Student: A tryptophan stands out at this site on a LysR family transcriptional regulator from Pseudomonadota. How does our 64-residue minibinder meet it?

Target: MDHWAEIRMFLAVAEGGTVRAAANALSVNHATVIRGVARLEERLGSTLFDKMPSGYRLTEAGAEIVEQARMMESAASRIEAKAFGHDQKVSGVVRLTLPASFATDLLMPSLAMFKAAFPDIALEVIASLELANLGNREADVALRVVVSEDALPETLYGSRLCGFYSAYYCHRLFLQGHTTPAAWLLWHDAPAPTSWQPSGGINVSQTPVRFTETRSQFEAARAGMGITIAPCFLGDADPLLTRVPGGPVSHHGDIWLLTHEDTRRTKRVRLLCDHLRGAILGLAPRLEGRGVRDPLGIGKANAPD

Starting binder: MEMTEKEFKKFLKKLEKKYKKEFKKLLKKGNDTADDLLNFLFINLDFIIAIQYFEPLKKYLKKK

The predicted pose of the binder on its target:
């Protein structure tokens, strides 16, 4: 029996919320999904769903496993895309819109792999942020941080991929007995945090430094001037920076992959969506602020609070 | 530090000035829910800006 089939059924229930939705998505009957999930639970020795009147909800064990299940689905999709791209003549323009820092600081290696796999697809990368571009069909695929699904336009189809988190960062020298006060580094007149204070021997300057441009604010932290808030995918990846002890890791919303209903089934759009889903799910630990567990000694500080 | 009503109105004026078209679309929905404005931050602003204002704005909007 193929264990992958059971994991696909688990993932389909997790994403669809009900066994019926999963059965429809997989084109199998309801009983097949129930048995597949039950077999997986028995094999793992863990219950993966709480069965609610409104549907199935992930248990703590289910939530820990779903990430790996998504990575397996992504790998399977990449195998299909790779085989499909060799002698398949998928072509045409596909327009991706996303926040600029997702492109420049996170996804460009993955986008390069997509272009190599599908050389005849004319990929346009649009670092413009309006959802109107997707609604106007000026873009085919969007990656966005969404706080509430209820605020999305009704014409958009999408799925949630993972959480988006931030933390506070300073130069790593502040944790090495450095006594120079750290300034709050703030955009314009944004308020300094009041709900927490740095620990670990960090003295905070009474005078913040303020910026009109966020790249300068981030660079000031890298230069040792003080403390900045930053997305975890940026701050945790920077070798000069460390998390400020005592600082929160905060959830702001979730990363969504969005398409327009009219174009989401187009082959080139589906191929890009499958590729991006895999890329983002593989980066989920970094996006959620948990991706500092490299046993090969990457040397990021403050990860295990 | 929590936002005052004066600080909130100042913040909204900055958004309107810089993101005039996008902000008018938000107001046209006729829905000023906290979630709509918080989504606006992440759709239209640099991430570092959006996350700096997220908690102060969220707390202010919940009081309203």

Tutor: That is target W187, touched by I49, Q52 and Y53 on the binder's fourth helix. Every structure and effect here comes from computation, not experiment. Residues we mention above 64 are the target's; the rest are the binder's. Each design builds on the best so far, the reference.

Student: Briefly: N39D+D46Y and binding?

Tutor: Predicted to impair it greatly. N39, in helix 3, hydrogen-bonds to the backbone of target V147 and S148, and loop residue D46 to T214. The variant has no reliable pose, so blaming those lost bonds is only an inference.

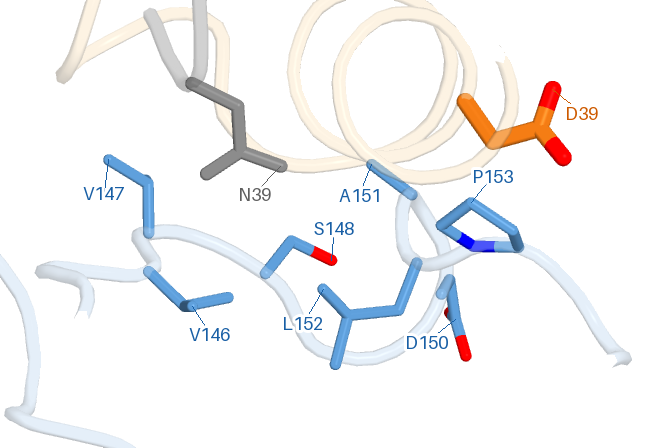
N39D overlaid on the reference pose near target V147 and S148, with the old side chain gray, the new orange and target residues blue. Throughout, dashed lines are the polar contacts of just the one model drawn; the text counts only contacts that most of the models share.

Student: If I48M+Q52R were made, would it lose grip?

Tutor: Yes, its predicted grip loosens. I48 rests against target T214 and F218, while Q52 hydrogen-bonds to Q217 and the W187 backbone. A long, positive arginine may not fit there, but this design's placement is uncertain.

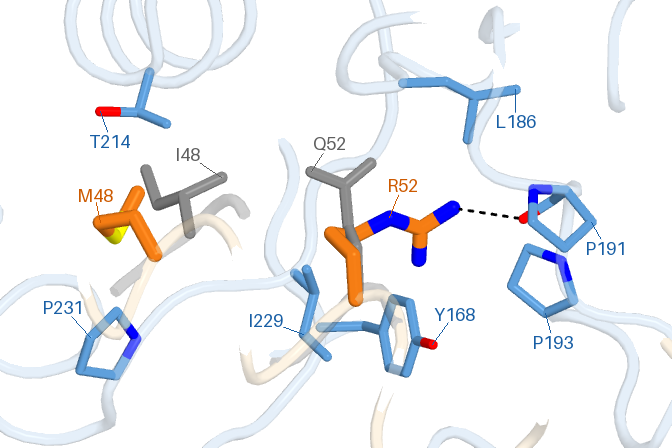
Q52R and I48M near target L186, T214 and I229.

Student: Is F42H+I48K neutral for binding?

Tutor: No, it's computed to be very detrimental. F42, in helix 3, covers target V145, V147, F164 and H252. No dependable pose emerges, but both changes put polar groups where greasy ones sit, and burying those is probably costly.

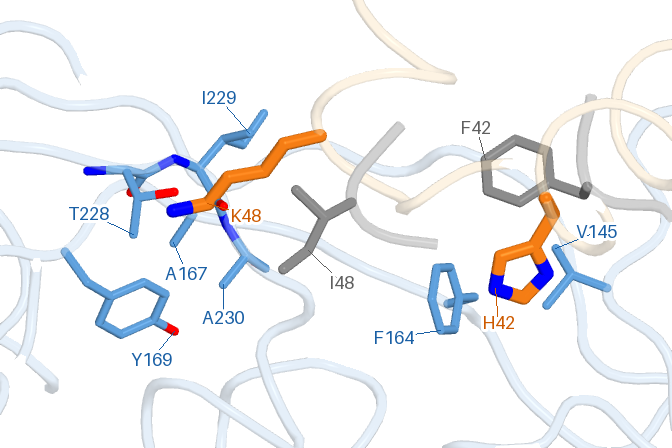
F42H and I48K overlaid on the reference pose, near target V145, F164 and I229.

Student: Tell me plainly whether N39R+F54Y helps or harms.

Tutor: Harms, in the model. R39 touches target A151 but gives up asparagine's backbone bonds. In helix 4, Y54 keeps phenylalanine's contact with H252 but loses V147. Both changes withdraw from V147, which may explain it.

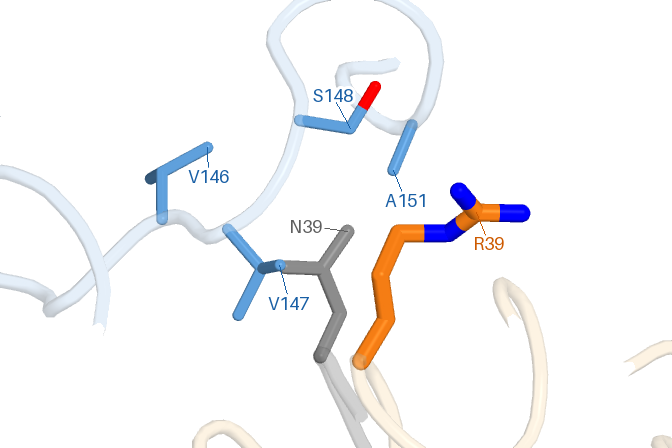
N39R near target V147, S148 and A151.

Student: Does K14N+D46Y outperform the reference?

Tutor: No, it's predicted to underperform badly, with no trustworthy pose. It removes a salt bridge from K14, in helix 1, to target D189. Both designs containing D46Y fare very poorly, suggesting that tyrosine is too bulky beside T214, though neither isolates it.

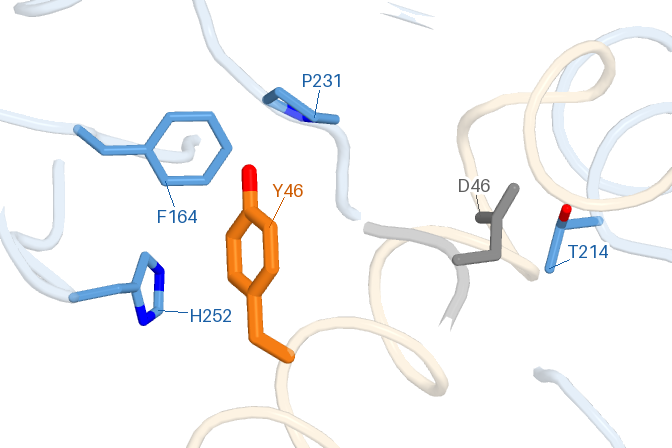
D46Y overlaid on the reference pose, with target F164, T214 and P231.

Student: Assuming L45G+I51F were built, would it beat the reference?

Tutor: Most likely, by a wide predicted margin, so it becomes the reference. F51, in helix 4, keeps isoleucine's contacts with target S166, I229, A230, P231 and H252, and adds F164. Loop position 45 only grazes the target, at L129 before and P99 after. The ring may fill the pocket better while glycine lets the loop adjust; their shares can't be separated. Binder F11 and K14 also gain W187, while the hydrogen bonds from D46 to T214 and N39 to S148 disappear.

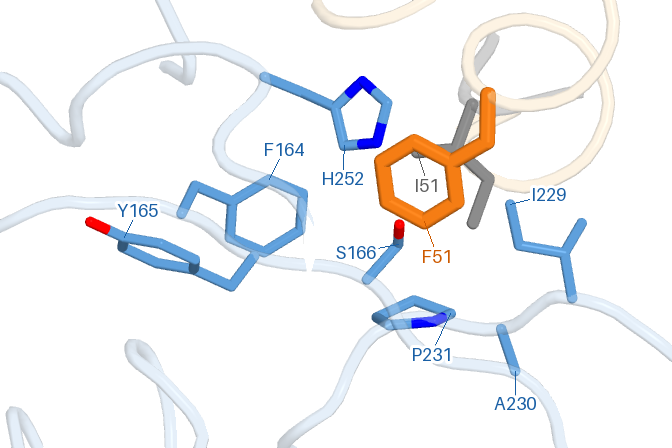
I51F among target F164, S166, I229, P231 and H252.

Student: What does F42Y+Y53L do to binding?

Tutor: It's expected to impair it. Y42 keeps the target valines but loses F164. Y53 lies against W187 and A190 and hydrogen-bonds to the A190 backbone, whereas leucine finds no lasting contact, perhaps lacking the reach and the hydroxyl.

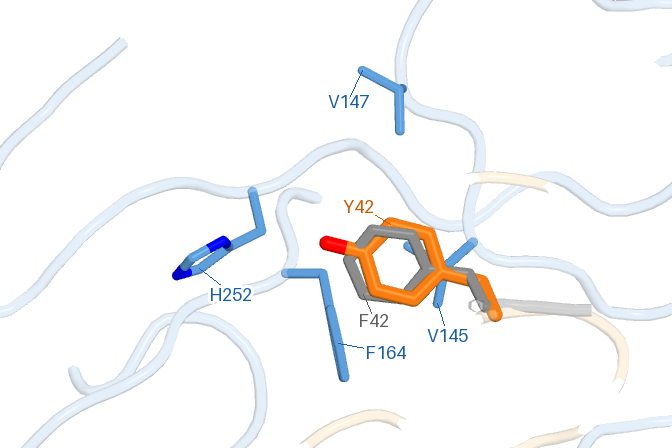
F42Y beside target V145, V147, F164 and H252.

Student: Would N44H+I49M lose grip?

Tutor: Yes, its modelled grip loosens. In helix 3, N44 only brushes target E130, while histidine settles against L129. M49 keeps W187 but loses T214, so branched isoleucine may span those two better.

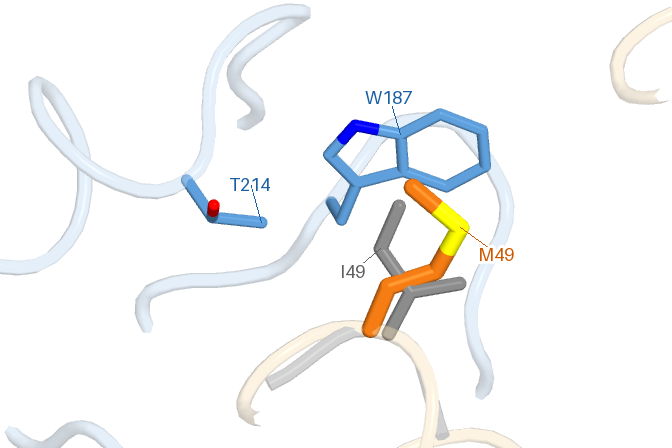
I49M with target W187 and T214.

Student: Is L38Y+N44Q neutral?

Tutor: No, it's predicted to be detrimental. Y38, in helix 3, leans on target V147, which leucine only skims, and Q44 trades a faint touch on E130 for one on S128. Binder N39 stops resting on V147 and F42 leaves F164, so tyrosine may be crowding its neighbours.

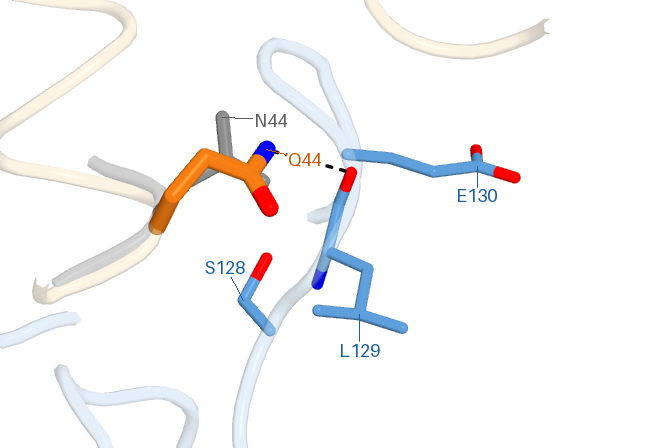
N44Q near target S128, L129 and E130.

Student: Does K10Q+Y53W help or harm?

Tutor: It harms predicted binding. Neutral glutamine loses the salt bridge from K10, in helix 1, to target D189. W53 touches D189, A190 and P191, but forfeits W187 and the backbone bond to A190. Either loss could matter.

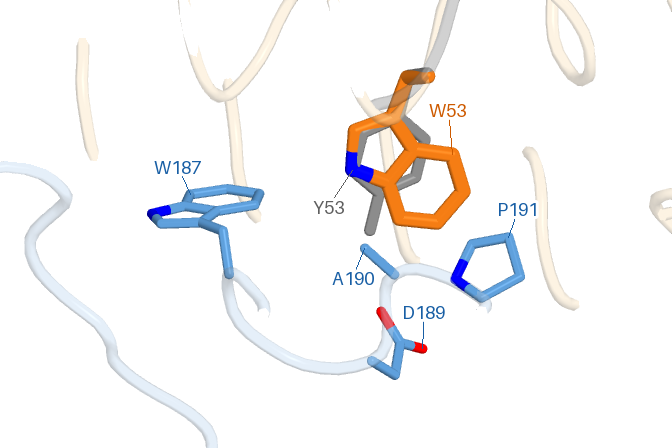
Y53W with target W187, D189, A190 and P191.

Student: Is it fair to say K14I+I49M outperforms the reference?

Tutor: No, it underperforms in the model. I14 still lies against target W187 and H188 but cannot pair with D189, and M49 again loses T214. Binder F11 also leaves W187. Lysine's charge probably adds something that packing cannot replace, though methionine could account for the drop.

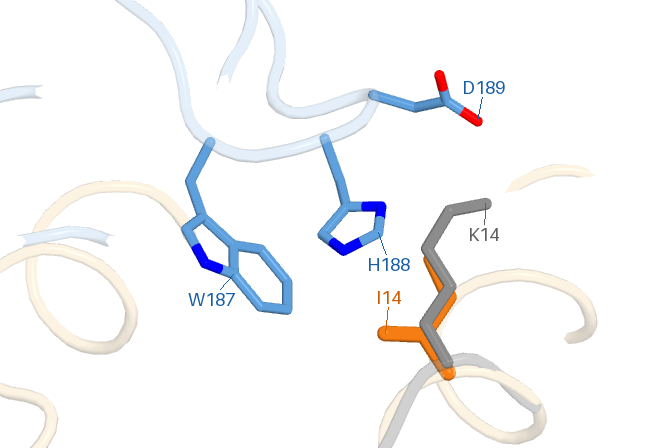
K14I beside target W187, H188 and D189.

Student: If K10N+N39W were built, would it beat the reference?

Tutor: Probably not; it's predicted to fall short. N10 loses the bridge to target D189. W39 reaches V146, A151 and L152 but surrenders the backbone bond to V147. Extra surface apparently doesn't repay those polar contacts.

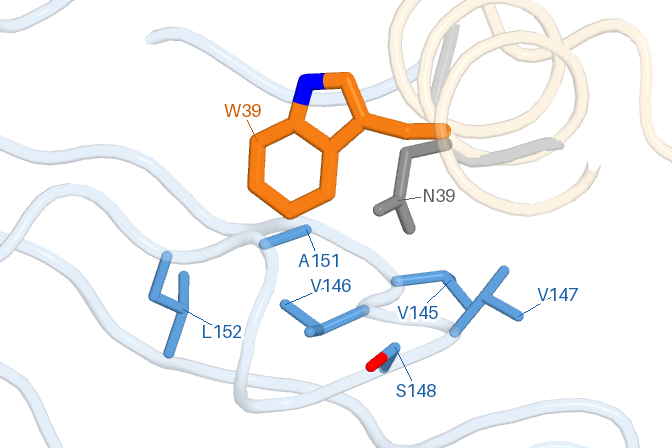
N39W near target V146, V147, A151 and L152.

Student: Briefly: I48A+F54S and binding?

Tutor: Impairs it, by prediction. A48 keeps target T214 but no longer reaches I229. S54 hardly meets H252, where phenylalanine covers both H252 and V147. The smaller side chains likely leave hydrophobic surface uncovered.

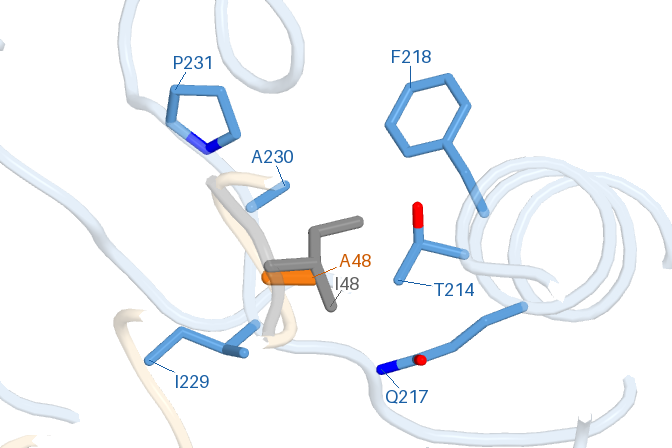
I48A near target T214, F218 and I229.

Student: If F42A+F47I were made, would it lose grip?

Tutor: Yes, its computed grip loosens sharply. F47, in helix 4, nests among target P99, F102, V145, F164, P231 and F233; isoleucine retains only F164 and P231. A42 keeps V145 but loses V147 and F164. Removing both rings probably hollows out the interface's hydrophobic core.

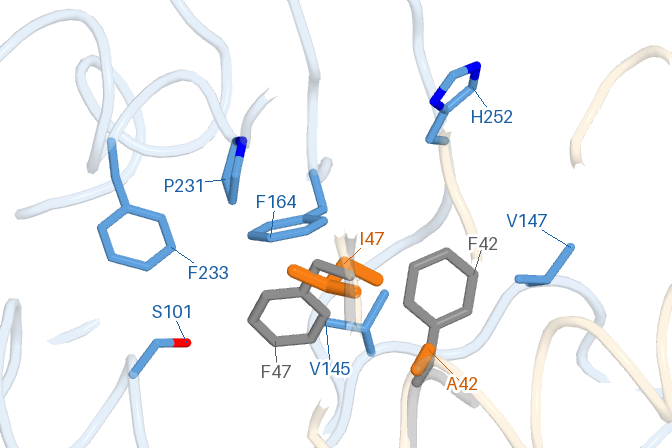
F47I and F42A among target V145, V147, F164, P231 and F233.

Student: Is N44H+Q52E neutral as far as binding goes?

Tutor: No, it's predicted to be beneficial, and both changes join the reference. H44 merely brushes target S128 instead of E130. E52 keeps glutamine's hydrogen bonds to Q217 and the W187 backbone, stays against A190, and swaps I229 for L186. Binder L38 gains V147 while F42 loses F164. These small shifts don't clearly explain the gain.

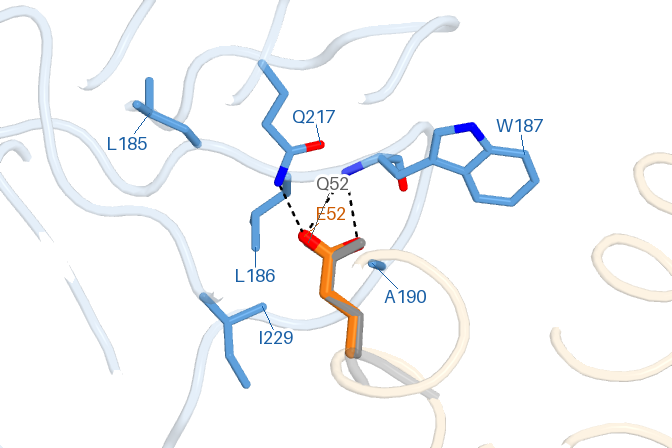
Q52E with target L186, W187, A190 and Q217.

Student: Which design is best overall?

Tutor: The one carrying N44H+L45G+I51F+Q52E. It's predicted to bind far better than the start, with a confidently modelled interface.

Final binder: MEMTEKEFKKFLKKLEKKYKKEFKKLLKKGNDTADDLLNFLFIHGDFIIAFEYFEPLKKYLKKK

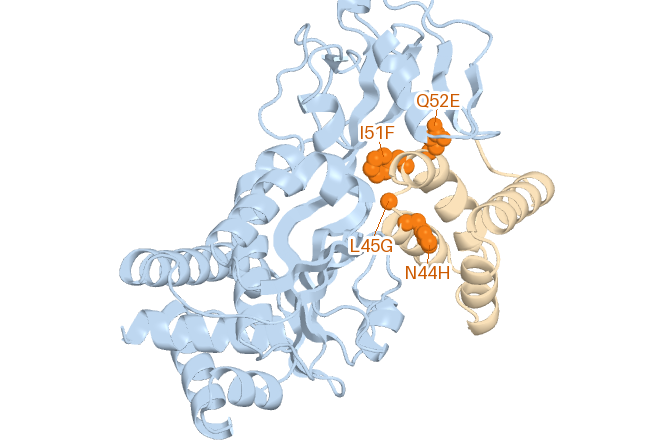
The final complex, with the target pale blue, the binder pale orange and side chains that differ from the start as orange spheres.

Student: So what does this target want from a binder?

Tutor: The predictions favor an aromatic core: binder F47 and F51 around target F164 and P231, with F42 and F54 over V147 and H252. They favor isoleucines at 48 and 49 beside T214, and Y53 against W187, bonding to the A190 backbone.

Around that core, they favor lysines at 10 and 14 for target D189, asparagine at 39 for the V147 backbone, and a hydrogen-bond acceptor at 52 for Q217 and the W187 backbone. Glutamate does well there alongside H44, as does G45 alongside F51.

Since the changes come in pairs, each preference is an inference. Still, the predictions argue against shrinking the core side chains or making them polar, removing those lysines' charge, or putting bulky residues at 39 and 46.